# Side-chain preferences of a minibinder against Mytilus cysteamine dioxygenase

The surface of Mytilus cysteamine dioxygenase covered by this 67-residue minibinder consisted largely of loops, together with parts of strands and a helical patch. Every structure and binding outcome described here came from computation, not from experiment.

Target sequence: MVSNIQKVAQTAYRLFSRICGNSDVLLSSQNVGLLTSMMNNIKDKDVNFDMSKISLESETPVSYIDIYEDPVMTMAIFIIRDGCKIPLHDHPGMYGFCKVIHGSARMKSFSDPQNFNGNPPENIASKIRPYLRHSIKPVVLEEESIISSEDNCCVVTPNHGSYHELIAVNGPVAFLDILAPSYDHSTGARICQYYEEIKGQTEQIKHLGKPLIWFTPISQPSDFWCDPEEYEGPSVVDALNEIVK

Starting binder sequence: QSYWRYIRMVPPFPVNFTVEEEETDDRLTTLVTFKYKGYRYRRFFYFKKEEDSLELLEFKEIIEKLN

The two are predicted to dock like this:
């Protein structure tokens, strides 16, 4: 008997196996919609998640439950403690499916601007060490909203919403995340880079009617890390082994 | 080439780590330290500062098994 999360995993794995290793191949809108629909139906019970088992007195800002991980995809639950966040970061060339299963988060997402080639204004550039100024990049805001377990899955694609942050609101938040293809820091193919907005007072440059926002890369913030927690739900490894025969 | 690509994390998820920088007029030295799967990693990056970029001169990594 195959559980709901195992069906999600089998479907996701089949879809993403076909594009793994070929960054130019995108999922069809129909396949994105299929996986989105399946993710929308996932609840905490489907992954045997119980917030009461997560220590609220831990100094760790984020807990990470590894469900499945290989180069094709990563499935995990992230738990952000009250007053904590997952800082602004990117998903280069990746799909992300994020379903809140407990609590609420403020999500803010951004994209690369289409066909923009301009340089940052001097008052923005001057805030960055000269030898790092070439790394400043423009983005546009896509969405800022509060998402909860009553909302549908949020979707990141290679072309939309590639940068985001999540902040726990009114208590801790937990969400199921599928990322595909997985980050690959060992070869450098897909690096999770952290960013911060460079704030300025004066010029609001617009591109295609949207205000440009300027990001600088930063190292991983010192007040953010993830510690592991044990997965106690249905085995995805077992479910994927059933289809690999 | 990018400074930020050089100092990125190796593990697939964000571990607790530190970044320490030491800067002179013409050099930047960056130390990245983290623990992963029973080992401590220390990565030393020695950069030459150019007008608008950094050139990596030397990379050293020390890996120590934890008791």
């Amino acid at each position: 008997m195959v559980s709901n999360i195992q069906k999600v995993a089998q479907t996701a794995y089949r879809l993403f196996s076909r594009i793994c290793g070929n960054s130019d191949v995108l999922l069809s809108s129909q396949n994105v919609g299929l996986l989105t629909s399946m993710m929308n139906n996932i609840k905490d019970k489907d992954v045997n998640f119980d917030m009461s088992k997560i220590s609220l007195e831990s100094e760790t800002p984020v807990s990470y439950i590894d469900i499945y991980e290989d180069p094709v995809m990563t499935m995990a639950i992230f738990i952000i403690r009250d007053g904590c966040k997952i800082p602004l970061h990117d998903h280069p060339g990746m799909y992300g499916f994020c379903k809140v299963i407990h609590g609420s988060a403020r999500m803010k997402s951004f994209s690369d601007p289409q066909n923009f080639n301009g340089n940052p204004p001097e008052n923005i550039a001057s805030k960055i060490r000269p030898y790092l100024r070439h790394s400043i990049k423009p983005v546009v805001l896509e969405e800022e909203s509060i998402i909860s377990s009553e909302d549908n899955c949020c979707v990141v694609t290679p072309n939309h919403g590639s940068y985001h942050e999540l902040i726990a609101v009114n208590g801790p938040v937990a969400f199921l995340d599928i990322l595909a293809p997985s980050y690959d820091h060992s070869t450098g193919a897909r690096i999770c880079q952290y960013y911060e907005e460079i704030k300025g007072q004066t010029e609001q440059i617009k591109h295609l009617g949207k205000p440009l926002i300027w990001f600088t890369p930063i190292s991983q913030p010192s007040d953010f890390w993830c510690d592991p927690e044990e997965y106690e739900g249905p085995s995805v490894v077992d479910a994927l082994n059933e289809i690999v025969k | 080439q990018s400074y930020w690509r050089y100092i990125r994390m190796v593990p697939p998820f964000p571990v607790n780590f530190t970044v320490e920088e030491e800067e002179t007029d013409d050099r930047l030295t960056t130390l990245v330290t983290f623990k992963y799967k029973g080992y401590r990693y220390r990565r030393f990056f020695y950069f030459k500062k150019e007008e608008d970029s950094l050139e990596l001169l030397e990379f050293k990594e020390i890996i120590e098994k934890l008791n």

In the starting model, the binder's first helix lay against target Leu132, Ile191, Pro217 and Ile218, and the following loop ran along target Gln220 and Phe224 to Cys226. The binder's strands and a later loop met the helical patch at target Arg129, Tyr131 and His134. Each variant was made by swapping binder residues in the best design so far, called the template, and was compared with it.

## Ile7His/Lys49Leu

Ile7His/Lys49Leu ranked far lower than the starting design, which remained the template. In the first helix, His7 formed a hydrogen bond to target Ser219, which isoleucine had only grazed, while strand residue 49 still rested on target Tyr131. Elsewhere, losses included the salt bridge from binder Glu21 to target Arg129. The new bond may have come at the expense of the wider fit.

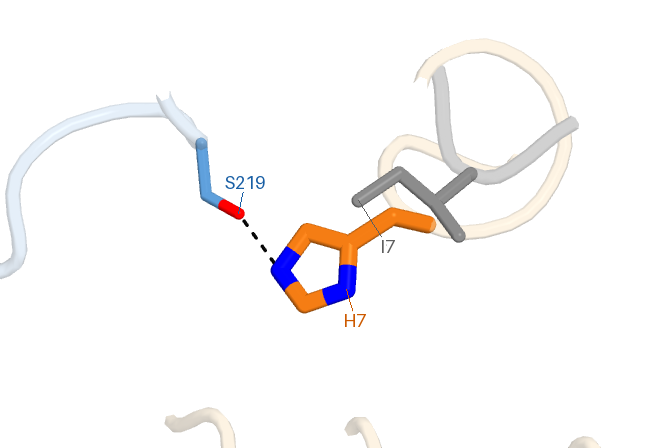
Ile7His beside target Ser219, with the old side chain in gray, the new one in orange and the target in blue. Each close-up shows one of several predicted models, with close polar atoms joined by dashes; a bond that most other predictions lack is treated as absent in the text.

## Arg5Gln/Arg8Asn/Asn16Lys

Arg5Gln/Arg8Asn/Asn16Lys was predicted to strengthen binding and became the template. Helix residue 8, which had leaned on target Ile191, now hydrogen-bonded to target Gln193 and the backbone of Ile218 and Gln220. Gln5 stayed on target Ile191 but lost arginine's bond to the Gly188 backbone, and loop residue 16 remained against target Trp225. Asparagine's short amide, both donor and acceptor, plausibly suited this polar site, although its effect was not isolated.

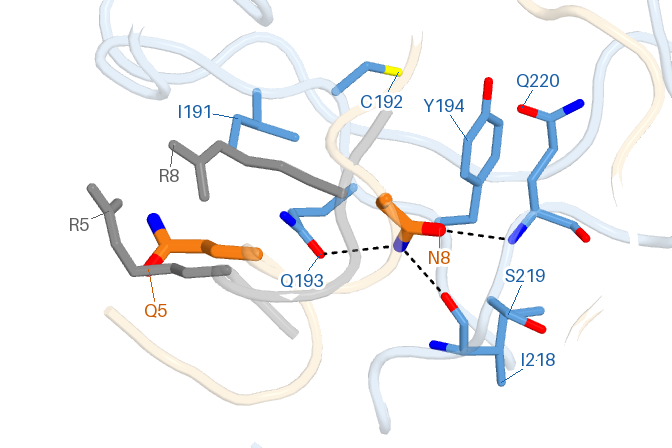
Arg8Asn and Arg5Gln among target Ile191, Gln193, Ile218 and Gln220.

## Pro12Tyr/Phe13Pro

The loop swaps Pro12Tyr/Phe13Pro ranked higher and were carried forward. Pro12 had scarcely reached the target, whereas Tyr12 lay against target Tyr183, His185 and Cys192. Pro13 retained target Tyr64 but gave up phenylalanine's contacts with Cys226 and Pro228. The pair effectively moved an aromatic ring one position along the loop, where its broad face may have been better accommodated.

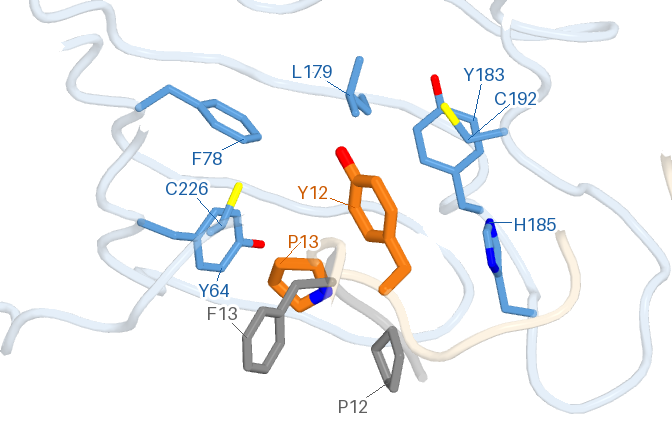
Pro12Tyr and Phe13Pro with target Tyr64, Tyr183, His185, Cys192 and Cys226.

## Trp4Thr/Phe17Val

Trp4Thr/Phe17Val was expected to enhance affinity, and both swaps entered the template. In the helix, Thr4 lost tryptophan's contacts with target Leu132 and Ser219, kept Pro217 and Ile218, and added a hydrogen bond to Gln193. Loop residue 17 still touched target Gln220, and binder Val19 settled onto target Ser219. Threonine's hydroxyl, or a closer fit allowed by either smaller residue, could explain the gain.

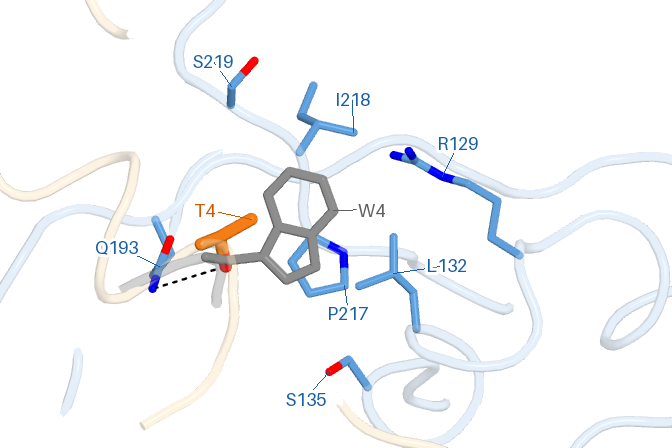
Trp4Thr near target Leu132, Gln193, Pro217 and Ile218.

## Gln5Val/Lys16Met/Asp52Thr

Gln5Val/Lys16Met/Asp52Thr ranked about level with the template and was not retained. Val5 and Met16 preserved the packing against target Ile191 and Trp225, respectively, and loop residue 52 kept its backbone hydrogen bond to target His134. None of these contacts required a charge, which probably explained the tolerance.

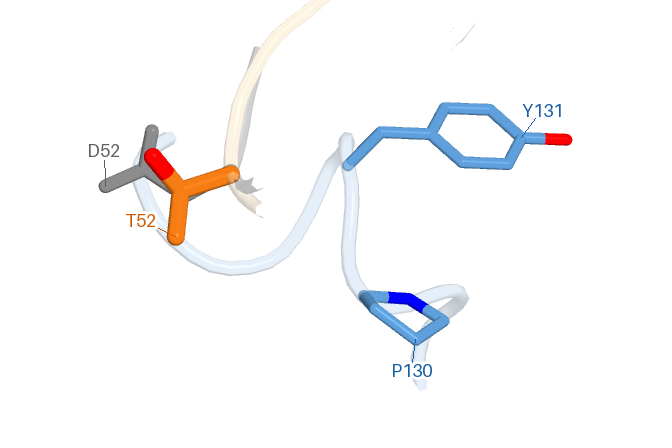
Asp52Thr beside target Pro130 and Tyr131.

## Leu28Met/Ser53Met

Leu28Met/Ser53Met was predicted to be harmless but brought no gain, so the template stood. The longer Met28 reached from its strand to target Tyr131, which leucine had only brushed, while loop residue 53 stayed at the margin. Extra packing on this tyrosine apparently added little.

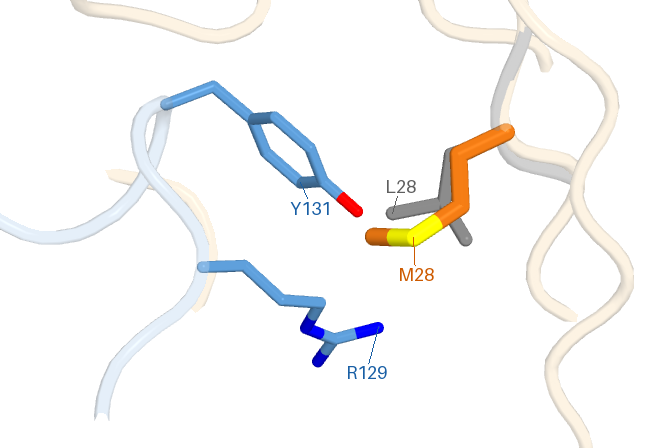
Leu28Met with target Arg129 and Tyr131.

## Asn8Val/Val17Gln/Leu54Tyr

Asn8Val/Val17Gln/Leu54Tyr was predicted to weaken binding greatly and was discarded. Valine's nonpolar side chain could not reproduce the bonds from Asn8 to target Gln193, Ile218 and Gln220. Gln17 made only faint contact with target Gln220, while strand residue 54 stayed on target Tyr131. The whole binder shifted, and its Thr4 lost target Gln193 and Pro217. Loss of a polar anchor at position 8 was a plausible cause, though the other swaps may have contributed.

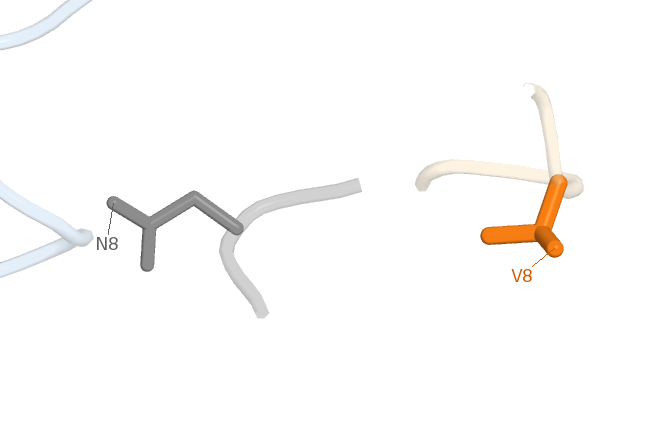
Asn8Val, with the old binder laid onto the new pose.

## Val10Thr/Leu28Met

Expected affinity was essentially unchanged by Val10Thr/Leu28Met, and neither swap was kept. Loop residue 10 bonded to target His185 through its backbone, which the similarly shaped threonine did too. Met28 again reached target Tyr131 without evident benefit.

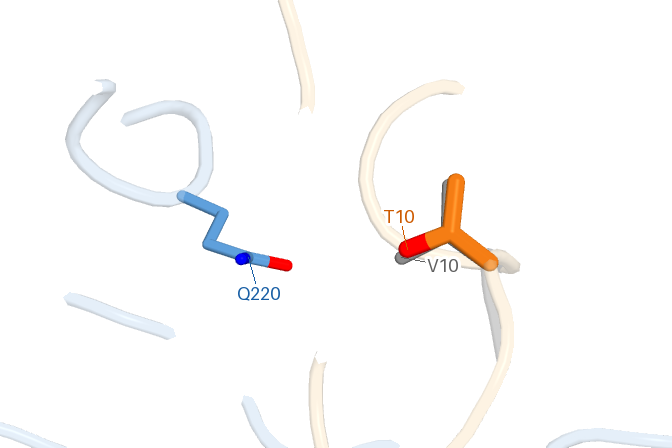
Val10Thr next to target Gln220.

## Thr4Tyr/Gln5Glu

Thr4Tyr/Gln5Glu ranked alongside the template without replacing it. Tyr4 added packing against target Leu132 and Ser219 and bonded to Gln193 through its backbone, whereas Glu5 largely withdrew from target Ile191. The site therefore had room for a ring at position 4, although gains and losses may have cancelled.

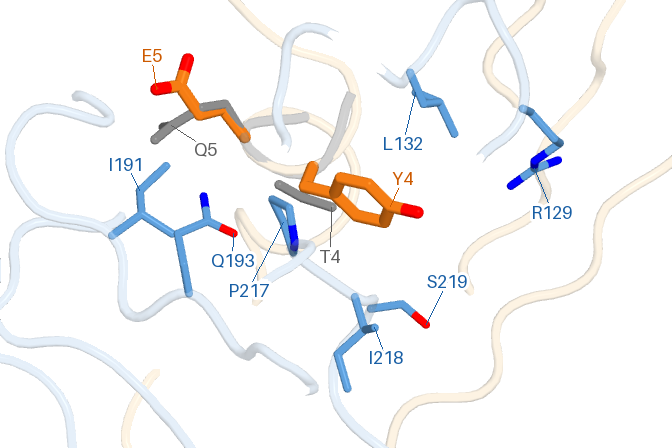
Thr4Tyr and Gln5Glu among target Leu132, Ile191, Gln193 and Pro217 to Ser219.

## Gln5Asn/Val10Tyr

Gln5Asn/Val10Tyr was predicted to be harmful and was set aside. The shorter Asn5 hardly reached target Ile191. Tyr10 kept the backbone bond to target His185 and gained packing and hydrogen bonds at Gln220, but binder Asn8 lost its hold on target Ser219 and the Gln220 backbone. The bulky ring may have competed with Asn8 for the same stretch of loop.

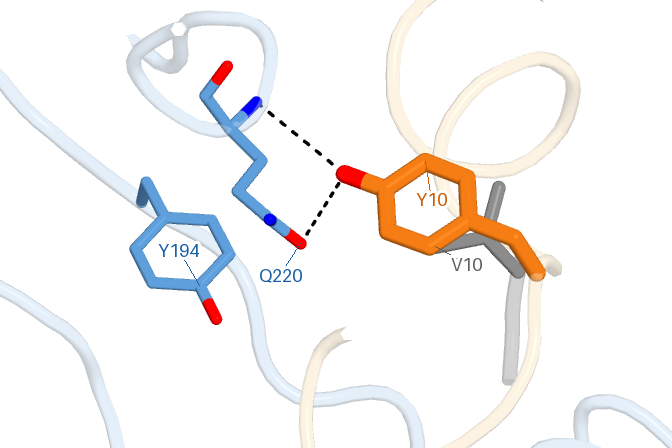
Val10Tyr with target Tyr194 and Gln220.

## Glu51Leu/Leu54Phe

Glu51Leu/Leu54Phe left predicted binding much as it was, and the template was unchanged. Loop residue 51 remained on the fringe of target Pro130 and Tyr131. Phe54 lay on target Leu132 and His134 instead of Tyr131, seemingly an even exchange of packing partners.

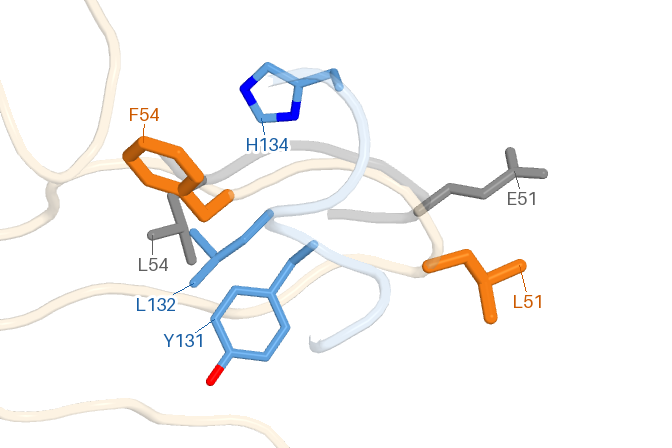
Leu54Phe and Glu51Leu near target Tyr131, Leu132 and His134.

## Glu21Phe/Lys49Leu

Glu21Phe/Lys49Leu was predicted to be harmless, though it was not adopted. Strand residue 21 lost its salt bridge to target Arg129 and found no lasting partner, suggesting that the bridge was dispensable. Leu49 sat on target Tyr131 as lysine had. Its tolerance here pointed to Ile7His as the likelier cause of the earlier decline, albeit on a different template.

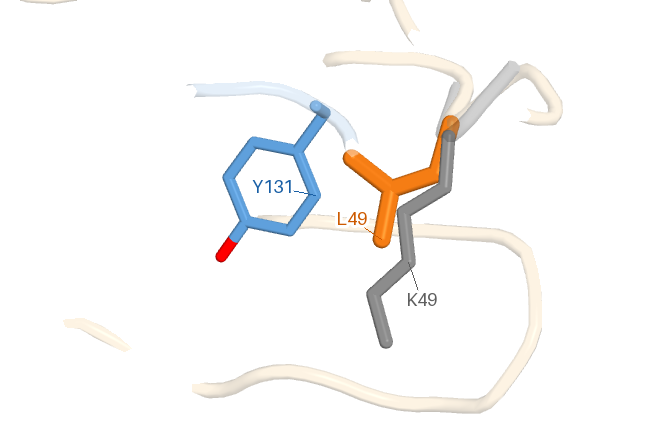
Lys49Leu beside target Tyr131.

## Glu21Lys/Lys49Leu/Asp52Glu

Glu21Lys/Lys49Leu/Asp52Glu ranked about the same as the template, which was kept. Charge reversal at position 21 removed the bridge to target Arg129, Glu52 lost the backbone bond to target His134, and Leu49 stayed on target Tyr131. These polar links to the helical patch appeared to contribute little.

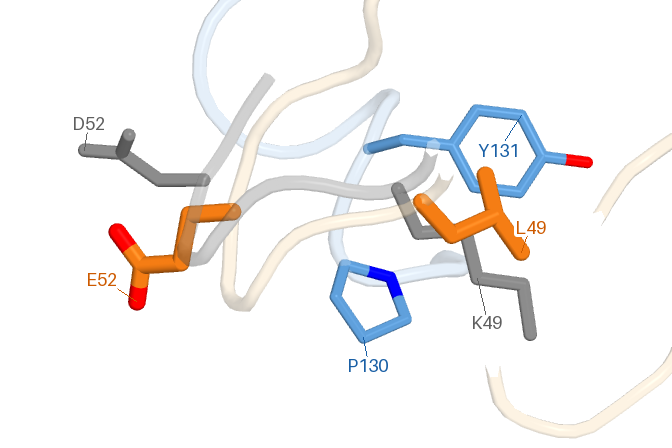
Asp52Glu and Lys49Leu with target Pro130 and Tyr131.

## Tyr12Val/Pro14Tyr/Leu54Trp

Tyr12Val/Pro14Tyr/Leu54Trp was expected to reduce affinity sharply and was rejected. Val12 lost target Tyr183 and Cys192 and only skimmed His185. In the same loop, Tyr14 kept proline's contacts and added target Tyr64 and Phe78, while on its strand Trp54 traded target Tyr131 for a hydrogen bond to His134. Removal of the ring at position 12 offered the simplest explanation, but strain from either new aromatic residue could not be excluded.

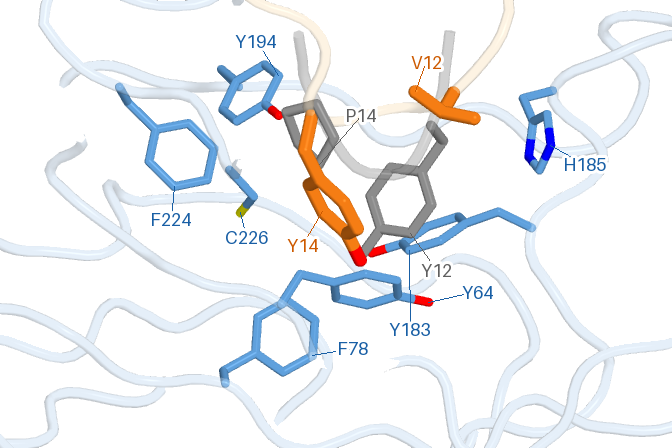
Pro14Tyr and Tyr12Val among target Tyr64, Phe78, Tyr183, His185, Phe224 and Cys226.

## Val19Phe/Glu21Pro/Lys49Arg

Val19Phe/Glu21Pro/Lys49Arg was predicted to be neutral and was not carried forward. Strand residue 19 extended from target Ser219 to Gln220, while binder Val17 lost that glutamine, so one contact may simply have replaced another. Pro21 gave up the bridge to target Arg129, and Arg49 maintained the packing on target Tyr131.

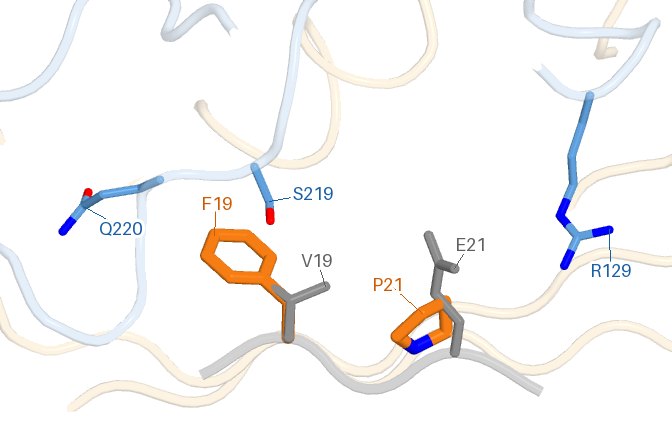
Val19Phe and Glu21Pro with target Arg129, Ser219 and Gln220.

## Asn8Ser/Pro14Leu

Asn8Ser/Pro14Leu ranked lower, leaving the template in place. Ser8 lost asparagine's network and made only a backbone bond to target His185. Leu14 moved from target Phe224 toward Tyr64, Asp227 and Pro228, and the backbone pairing with target Cys226 passed to binder Pro13. The lost network, the slipped loop or both could have accounted for the decline.

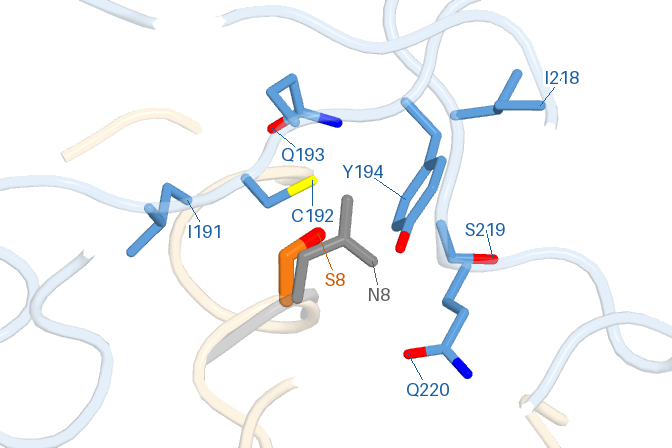
Asn8Ser near target Gln193 and Ile218 to Gln220.

## Thr4Phe/Asn8Ser/Lys16Arg

Little change in affinity was expected from Thr4Phe/Asn8Ser/Lys16Arg, and the template stood. Here Ser8 retained the bond to target Gln193, though not those to the Ile218 and Gln220 backbone. Phe4 lost threonine's hydrogen bond but spread onto target Leu132 and Ser135, and Arg16 added a salt bridge to target Glu59 while staying on Trp225. These gains may have offset a cost of serine, or serine may have sufficed while it held Gln193.

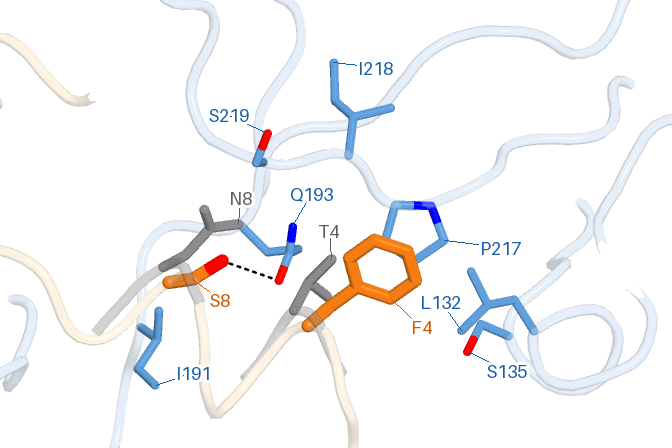
Thr4Phe and Asn8Ser among target Leu132, Ser135, Gln193, Pro217 and Ile218.

## Pro14Glu/Glu51Met/Asp52Arg

Pro14Glu/Glu51Met/Asp52Arg ranked roughly equal to the template and was not adopted. Glu14 nearly left the surface, but binder Pro13 took over the packing and backbone pairing with target Cys226. Met51 stayed peripheral, and Arg52 kept the backbone bond to target His134. Pro14 thus seemed replaceable, and loop slippage alone was unlikely to explain the result of Asn8Ser/Pro14Leu.

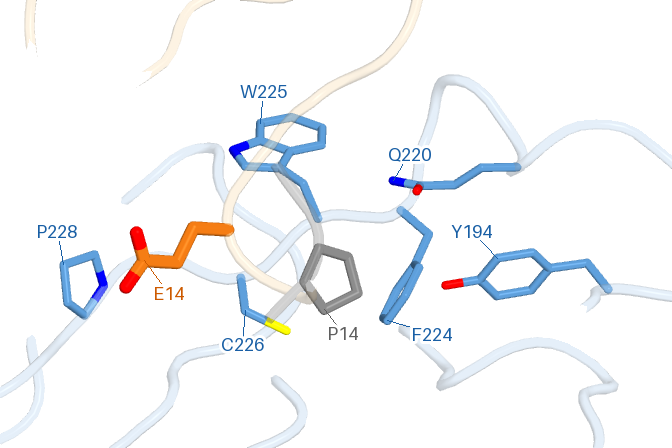
Pro14Glu with target Phe224, Trp225, Cys226 and Pro228.

## Trp4Thr/Arg5Gln/Arg8Asn/Pro12Tyr/Phe13Pro/Asn16Lys/Phe17Val

The best design overall combined these seven swaps. It ranked far higher than the starting design, and its interface was predicted with confidence.

Final binder sequence: QSYTQYINMVPYPPVKVTVEEEETDDRLTTLVTFKYKGYRYRRFFYFKKEEDSLELLEFKEIIEKLN

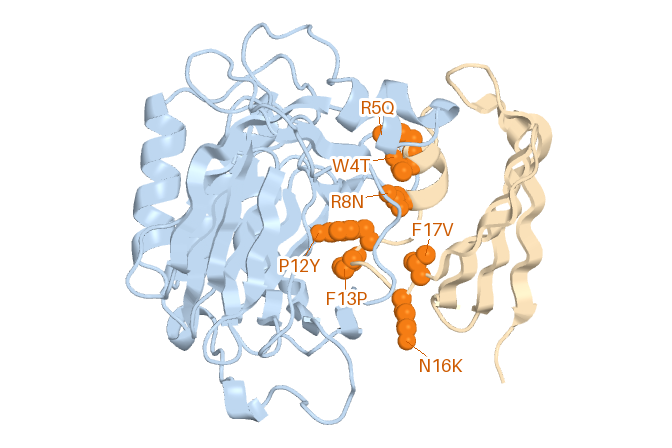
The final complex, with the target in pale blue, the binder in pale orange and side chains that differ from the start as orange spheres.

## What the predictions favored

The binder's first helix and the following loop appeared to carry the interface, although every preference was inferred from swaps made in groups. The predictions favored a small polar residue at position 8, preferably asparagine, bonding to target Gln193 and the Ile218 and Gln220 backbone. They also favored tyrosine at position 12, against target Tyr183, His185 and Cys192, with proline at 13. Position 4 covered target Pro217 and Ile218 with threonine, tyrosine or phenylalanine, and valine sufficed at 17. Backbone pairing with target Cys226 could come from position 13 or 14.

Elsewhere the requirements were looser. Lysine, methionine or arginine at 16 lay on target Trp225, and lysine, leucine or arginine at 49 on target Tyr131, suggesting that an aliphatic stretch mattered more than charge. Position 54 accepted leucine or phenylalanine, and positions 21, 28 and 51 to 53 tolerated the swaps tried.

The predictions disfavored combinations containing valine at 8 or 12, histidine at 7 or tyrosine at 10, as well as serine at 8 paired with leucine at 14. All of those variants gained contacts yet ranked lower, so the models favored preserving the fit of the helix and loop over adding contacts at its expense.